Mutations in a nanobody directed at WtpC

The target is the molybdate/tungstate import ATP-binding protein WtpC.

Target sequence: MFISVEGVSKTYELKDKSNSVALEKVDLSIEEGKFICLLGPSGCGKTTLLNMIAGFDKPSTGVIKINGGDVNQPSIDRIAIFQNFGLLPWRTVIKNVELGLESKGFDEKKRREIAEEYLELVGLSNYKKHHPNQLSGGMQQRIAIARALAVDPEILFMDEPFGALDAMTKMTMQDEIERIWQEKKKTIIFVTHDIEEAVFLADKIVVMTAGPGKVKKIIDVPLVRKRDRTSPDFLAIRDKVFTEL

Starting nanobody, numbered sequentially along the chain: EVQLVESGGGLVQPGGSLRLSCAASGFTFSDSYMSWVRQAPGKGLEWIGRIYPDGSTKYNPSLKSLVTISRDNSKNTLYLQMNSLRAEDTATYYCARIPGPGEFNDHVFLFFDYWGQGTTVTVSS

Modelled complex:
């Protein structure tokens, strides 16, 4: 199994010395190359689980394995796309995309060639000399995606990446990430509270409940890509997911 | 919105000292994991050190004797104290936020989720 979450819990000690149980005995298996959505209400532990799979935090009990190896820290093979994008504001678009490649030992010419390829993939070739503050939030998100993909990771993590966007821009970005995923077929773990987003993007939806966070149900989404948000099959799955929330 | 604004840069003579500040807003600074990073002209990014919410620190071994990172949670401010400065310490200095307590290779800057604009320090002989 590519990603294995085995009996994982997470407990935090609060300031009054009581404990808050964020996650309780989570078991989850993820196949390589699949688009997985973690779906649930605020406070159900979606981000906590994502951060532990990414290696930014440790489980209180249990173990997480990727390719049979324990997860103890973040890795360049597993890249998170942050809500704030993490872009370097003093760098141009092209230099931001090059960031991860600087640690891989490529010379400047090779780094530039790769970065240009990924900017073309996300449709931003004409903006390579711009700075992030000259671009919309959706454009900045595409730069962050290009930068993450440029290092050729095995896993991408996205935590509510479209949550601040209006409905039309959000749909455009969903179309773009689906197109990019079809081309690259990376394993994606995508955190959202938006049911339609999950049904549009995911191979599997992991429905989580709050208080404490647990996996309630795993729902397969066997819809052919590209998905039609108005089709009877889409709506049926959306309604099934809704009843599980 | 998250904002990180560095200040305190300027011209300093070799052997001198300088304290840089990073004013933070838009998040709960007292719970945050922060780092300082620098970039000398014509060079790549160099990690200086990190500081945890409780004030404990971890430093780049090559810089450990030159720097002290501290924080004042009541002022939402991160500090970098530099002593015995040399011409090679001429750089732009950035503060950056780290997503969590997990240990990782601090030299892989893709793991930093927000960056300031930087403040320039020039050490002239």
């Amino acid at each position: 199994m590519f990603i294995s979450v085995e009996g994982v819990s997470k407990t935090y000690e609060l300031k009054d010395k009581s404990n808050s149980v964020a996650l309780e005995k989570v078991d989850l298996s993820i196949e390589e190359g699949k688009f997985i959505c973690l779906l649930g209400p605020s406070g159900c532990g979606k981000t906590t689980l994502l951060n532990m799979i990414a290696g930014f935090d440790k489980p209180s009990t249990g173990v997480i394995k990727i390719n049979g190896g324990d997860v103890n820290q973040p890795s360049i093979d597993r890249i998170a796309i942050f809500q704030n994008f993490g872009l370097l504001p003093w760098r141009t678009v092209i230099k931001n995309v090059e960031l991860g490649l600087e640690s891989k030992g490529f010379d400047e010419k090779k780094r530039r060639e790769i970065a240009e390829e990924y900017l073309e993939l996300v449709g931003l070739s004409n903006y390579k000399k711009h700075h992030p503050n000259q671009l919309s939030g959706g454009m900045q998100q595409r730069i962050a995606i290009a930068r993450a993909l440029a290092v050729d990771p095995e896993i991408l993590f996205m935590d509510e990446p479209f949550g601040a966007l209006d409905a039309m821009t959000k749909m455009t970005m969903q179309d773009e990430i689906e197109r990019i995923w079809q081309e690259k077929k990376k394993t994606i773990i995508f955190v959202t509270h938006d049911i339609e987003e999950a049904v549009f993007l995911a191979d599997k939806i992991v429905v989580m409940t709050a208080g404490p966070g647990k996996v309630k149900k795993i729902i397969d989404v066997p819809l052919v890509r590209k998905r039609d948000r108005t089709s009877p099959d889409f709506l049926a799955i959306r309604d099934k997911v809704f009843t599980e929330l | 919105e998250v904002q990180l604004v560095e200040s305190g840069g300027g011209l300093v003579q070799p052997g001198g000292s300088l304290r840089l500040s990073c004013a933070a807003s838009g998040f709960t600074f007292s719970d945050s994991y922060m780092s300082w990073v620098r970039q000398a002209p014509g060079k790549g990014l160099e990690w200086i050190g990190r500081i945890y919410p409780d004030g404990s620190t971890k430093y780049n071994p090559s810089l450990k004797s030159l720097v002290t990172i501290s924080r004042d949670n009541s002022k939402n401010t991160l500090y970098l104290q530099m002593n015995s400065l040399r011409a090679e310490d001429t750089a732009t200095y950035y503060c950056a936020r780290i997503p969590g307590p997990g240990e990782f290779n601090d030299h892989v800057f893709l793991f930093f989720d927000y960056w300031g604009q930087g403040t320039t320090v020039t050490v002239s002989s």

All structures and outcomes here come from computed predictions of the interface, and no affinity has been measured.

Leu110Gly/Asp113Tyr is predicted to bind far worse than its parent, the starting nanobody. Both positions lie in CDR3, the third binding loop. In the parent, Leu110 rests against target Leu99, Gly100, Arg147 and Val151, while Asp113 lies against target Phe82. Glycine removes the leucine's whole nonpolar side chain, a plausible cost, but the mutant cannot be placed reliably on the target, so its contacts are unknown.

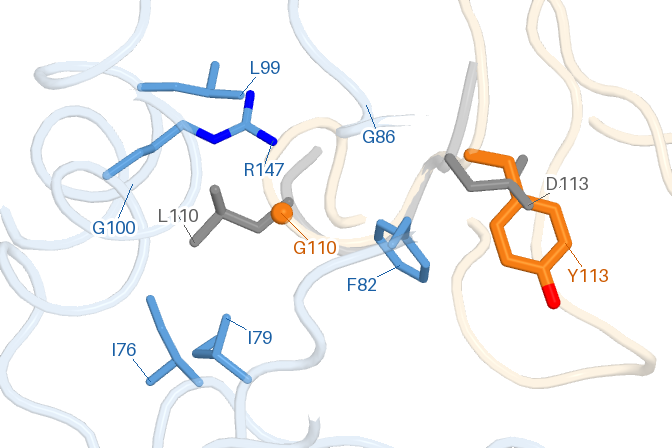
Leu110Gly/Asp113Tyr is overlaid on the parent's pose, with old side chains gray, new ones orange and target residues, including Phe82, Leu99 and Arg147, blue. Each close-up shows one of several predicted models, with close polar atoms joined by dashes; the text counts only contacts that most of the models share.

Pro99Ser/Leu110Val also ranks far worse. The parent's Pro99, in CDR3, sits against the rings of target Phe56 and Phe82. Serine is more polar and flexible than proline, and valine has less reach than leucine. Either could loosen the nonpolar packing, but there is no dependable model of this complex to consult.

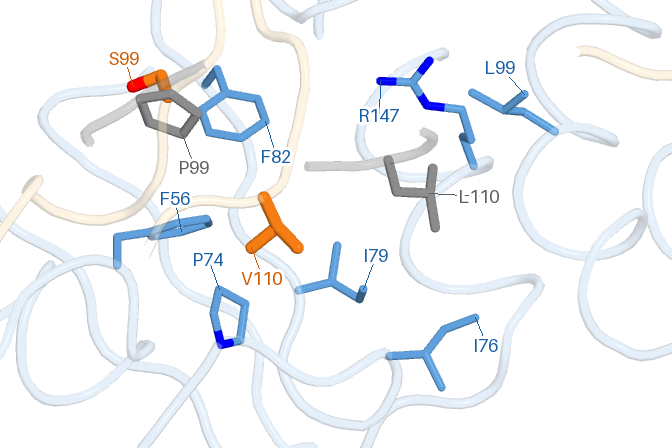
Pro99Ser/Leu110Val is superimposed on the parent's pose near target Phe56, Phe82, Leu99 and Arg147.

With Pro101His/Leu110Val, predicted affinity decreases sharply. The parent's Pro101 touches target Asp57 and may stiffen CDR3, and the mutant has no well-defined binding position. Two poor results sharing Leu110Val cast suspicion on the shorter side chain, although each mutant also loses a proline.

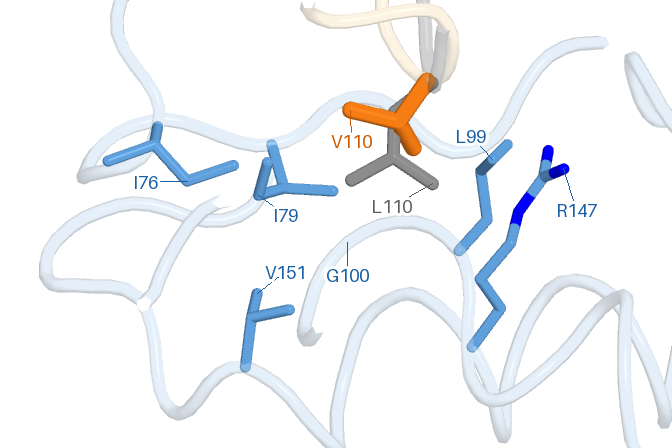
Leu110Val is shown among target Ile76, Leu99, Arg147 and Val151.

Glu103Pro/Phe112Leu is predicted to destabilize the complex greatly. Both original CDR3 residues are peripheral: Glu103 grazes target Asn72, Gln73 and Pro74, and Phe112 brushes target Phe82 and Gly86. Such light contacts do not explain the loss, and the mutant's placement is uncertain. The mutations may disturb the shape of the loop itself.

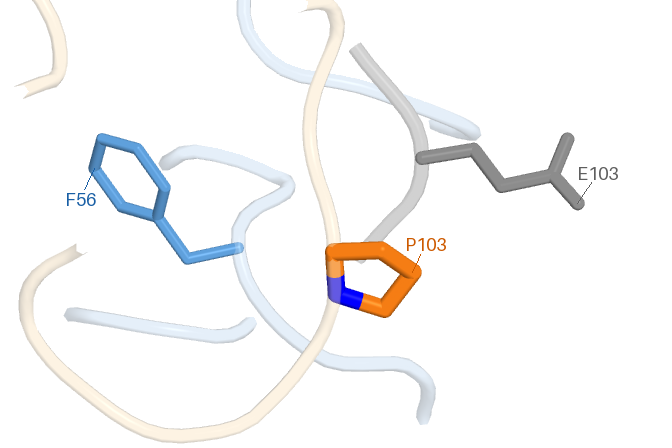
Glu103Pro is laid onto the parent's pose near target Phe56.

Leu110Asp/Asp113Trp ranks much worse than the parent, again without a trustworthy bound structure. In the parent's arrangement, Asp110 would bring a charge beside target Leu99 and Val151, and nearby target Arg147 might not repay the cost of shedding its water. The bulky tryptophan could also crowd target Phe82.

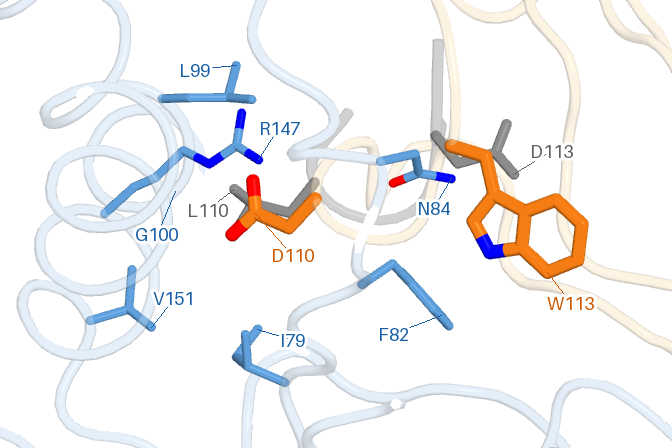
Leu110Asp/Asp113Trp appears with target Phe82, Leu99, Arg147 and Val151.

Pro101Val/Val108Leu is predicted to diminish binding severely. In the parent's CDR3, Pro101 meets target Asp57 and Val108 only skims target Ile76. The new contacts cannot be assigned with confidence. Both replacements of Pro101 accompany large losses, consistent with a need for its rigid ring, though neither is tested alone.

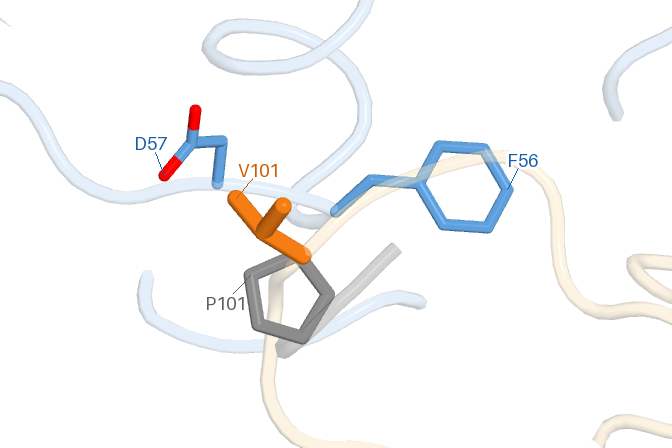
Pro101Val is shown beside target Phe56 and Asp57.

Gly100Trp/Leu110Tyr is predicted to bind much worse. Where the nanobody's Gly100 hardly reaches target Phe56, tryptophan contacts target Leu50, Asn51, Phe56, Ala80 and Phe82. Tyr110 touches target Ile76 and hydrogen-bonds to the backbone of target Gly100, but gives up the leucine's contacts with Leu99, Arg147 and Val151.

Elsewhere in CDR3, Asn105 gains a hydrogen bond to target Gln73 and Phe111 trades target Ser75 for Ala80, while Pro99 loses target Phe56 and Asp113 loses target Phe82. The large rings appear to displace packing that is worth more than the contacts they add. The starting nanobody remains the parent.

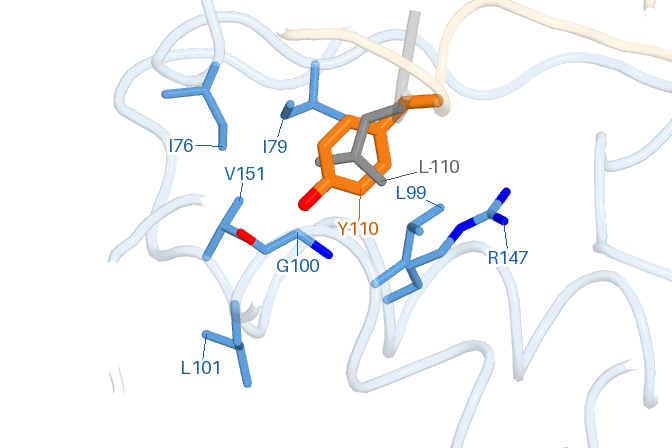
Leu110Tyr is drawn with target Ile76, Leu99, Gly100 and Arg147.

Ile98Gln/Asp106Glu is predicted to boost binding and becomes the parent. Neither CDR3 position does much directly: residue 98 has no lasting target contact before or after, and Glu106 just reaches target Ser103, which aspartate does not. However, neighboring His107 now settles against target Ile76 and Ser103 and hydrogen-bonds to the serine. The benefit may therefore come from a repositioned loop, and it cannot be assigned to either mutation.

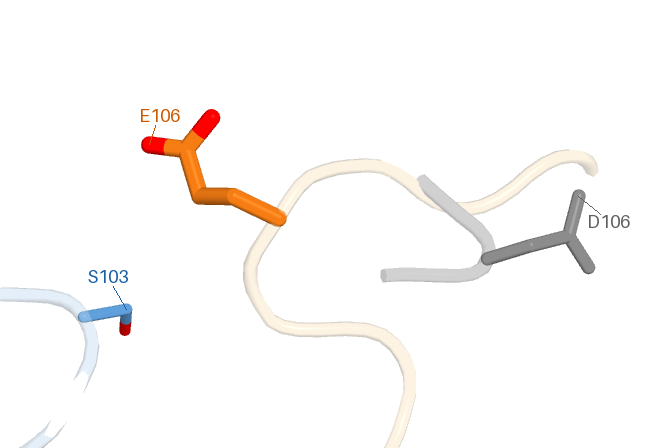
Asp106Glu is shown near target Ser103, with the earlier nanobody laid onto the mutant's pose.

Predicted affinity decreases steeply with Glu103Leu/His107Thr. Nanobody residue 103 stays marginal, exchanging faint contact with target Gln73 and Pro74 for faint contact with Phe56 and Pro74. Thr107 retains neither the histidine's packing nor its hydrogen bond, while Leu110 loses contact with target Ile76 and Phe111 with target Ser75. Threonine can form hydrogen bonds but is probably too short here, although removing the glutamate may also contribute.

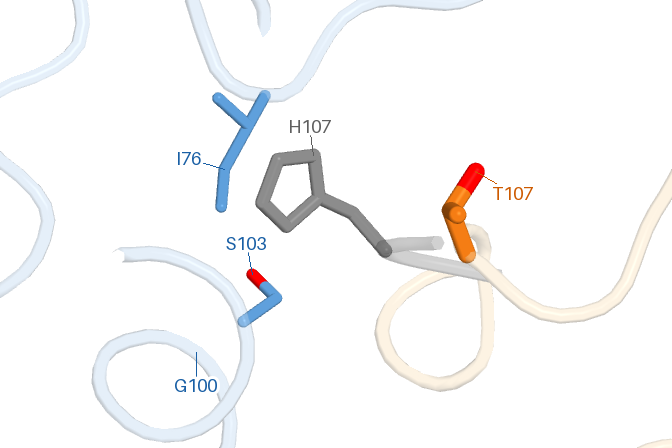
His107Thr appears alongside target Ile76, Gly100 and Ser103.

Gly102Met/Asp113Glu is predicted to stabilize the complex, and both CDR3 mutations are carried forward. Met102 keeps glycine's backbone hydrogen bond to target Phe56 and adds packing against that residue and target Pro74. Its flexible, nonpolar side chain is well suited to fitting against their rings. Glu113 preserves the contact with target Phe82 and gains a backbone-to-backbone hydrogen bond with target Gly86. Either addition could account for the improvement.

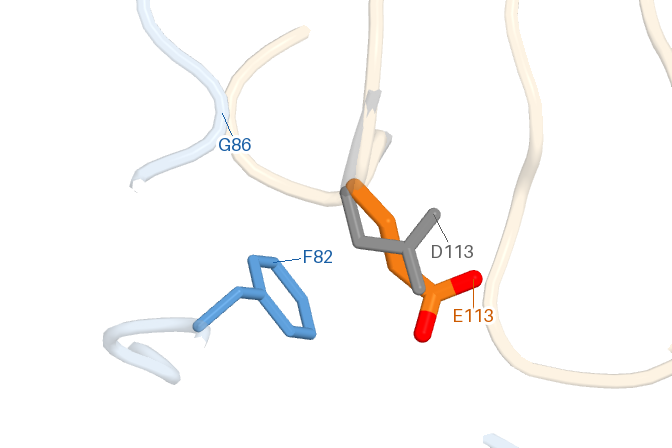
Asp113Glu is shown with target Phe82 and Gly86.

Asp54Gly/Val108Ile ranks better and takes over as parent. Neither position 54, in CDR2, nor position 108, in CDR3, holds a persistent target contact in either design, and Met102 even loses its backbone hydrogen bond to target Phe56. The contacts do not explain this gain.

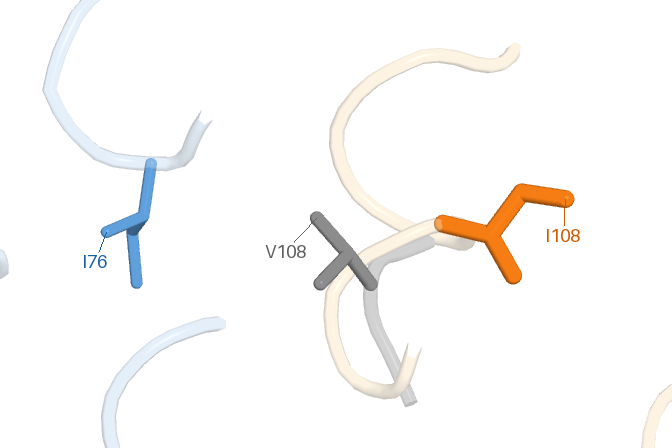
Val108Ile is drawn with target Ile76.

Phe104Tyr/Glu113Asp leaves predicted affinity essentially unchanged, so the parent is retained. Although Phe104 touches target Pro74 in the starting nanobody, neither ring at this CDR3 position now engages the target consistently. Asp113 still meets target Phe82 but lacks the bond to target Gly86, while Glu103 gains packing and a backbone hydrogen bond with target Gln73. Either these changes offset one another or the extra length of Glu113 matters little.

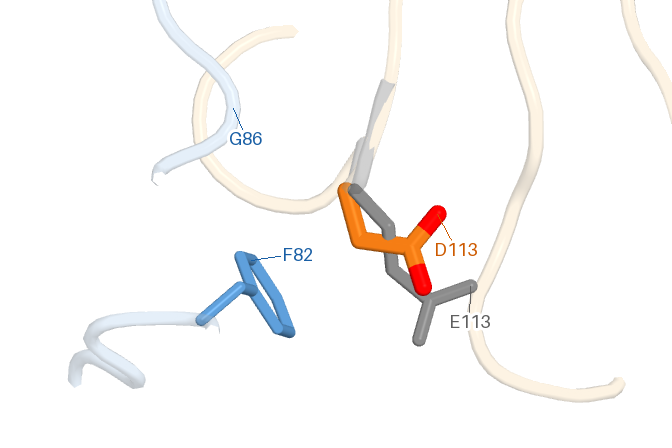
Glu113Asp is shown beside target Phe82 and Gly86.

The double reversion Met102Gly/Glu113Asp is predicted to bind worse. Gly102 recovers the backbone hydrogen bond to target Phe56 but forfeits methionine's packing against Phe56 and Pro74. Asp113 this time keeps both target Phe82 and the bond to target Gly86, so that bond does not require glutamate. Since the preceding mutant tolerates Glu113Asp, the missing methionine is the likelier cause.

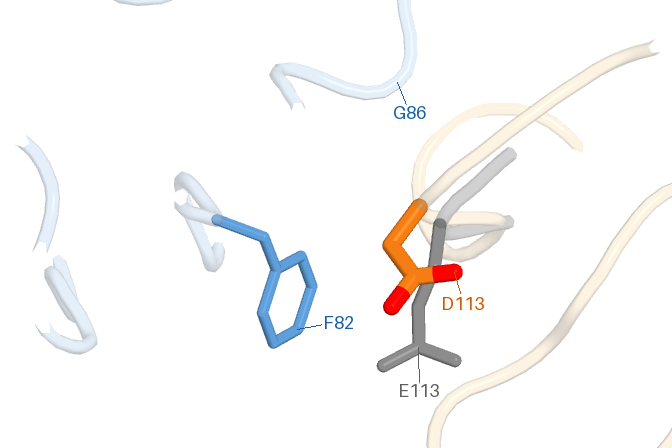
Glu113Asp, here from Met102Gly/Glu113Asp, appears with target Phe82 and Gly86.

Pro99Arg/Phe109Val is predicted to diminish binding and is not kept. Arg99 retains proline's contacts with target Phe56 and Phe82, adding a hydrogen bond to target Asn51 and a salt bridge to target Asp159. Farther along CDR3, Val109 scarcely reaches target Leu99, on which the phenylalanine rests, and Leu110 loses target Arg147. The new polar bonds may be too little to repay the lost packing and the cost of partly burying a charge.

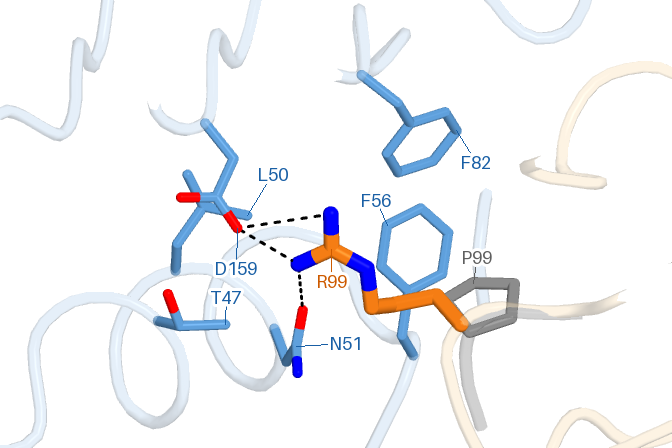
Pro99Arg is shown among target Asn51, Phe56, Phe82 and Asp159.

The best design overall is Asp54Gly/Ile98Gln/Gly102Met/Asp106Glu/Val108Ile/Asp113Glu. It ranks far better than the starting nanobody, and its interface is predicted with confidence.

Final sequence: EVQLVESGGGLVQPGGSLRLSCAASGFTFSDSYMSWVRQAPGKGLEWIGRIYPGGSTKYNPSLKSLVTISRDNSKNTLYLQMNSLRAEDTATYYCARQPGPMEFNEHIFLFFEYWGQGTTVTVSS

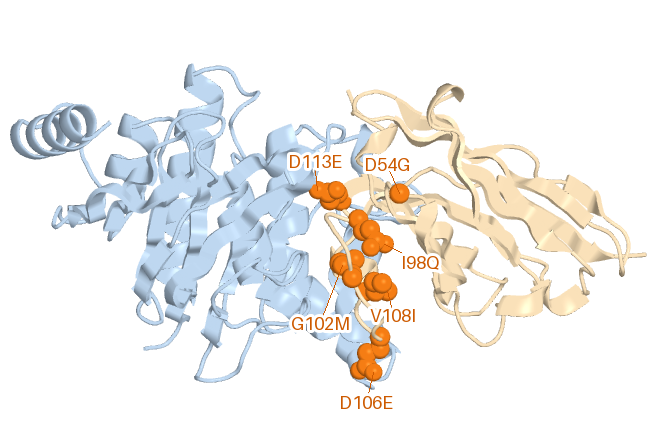
The final complex is shown with the target pale blue, the nanobody pale orange and the side chains that differ from the start as orange spheres.

The predictions favor a binder whose CDR3 covers two largely nonpolar regions of WtpC. In one, Pro99 lies against target Phe56 and Phe82, while Met102 and Phe111 share target Phe56 and Pro74. In the other, Phe109 and Leu110 meet target Leu99, and the leucine also reaches target Ile76, Gly100 and Arg147. Beside them, histidine at 107 supplies both a ring for target Ile76 and a hydrogen bond for target Ser103.

Position 113 appears to accept either acidic residue against target Phe82, and Tyr114 hydrogen-bonds to target Asn84. Framework residues Tyr94, Trp115 and Gln117 cover the target loop from Gly86 to Trp90, though no mutant tests them.

The predictions disfavor mutants that shrink, charge or enlarge Leu110, shorten residues 102, 107 or 109, add bulk at Gly100, or add or remove CDR3 prolines, with the caution that every mutation comes paired with another. They favor adding contacts around the existing nonpolar packing while leaving that packing intact.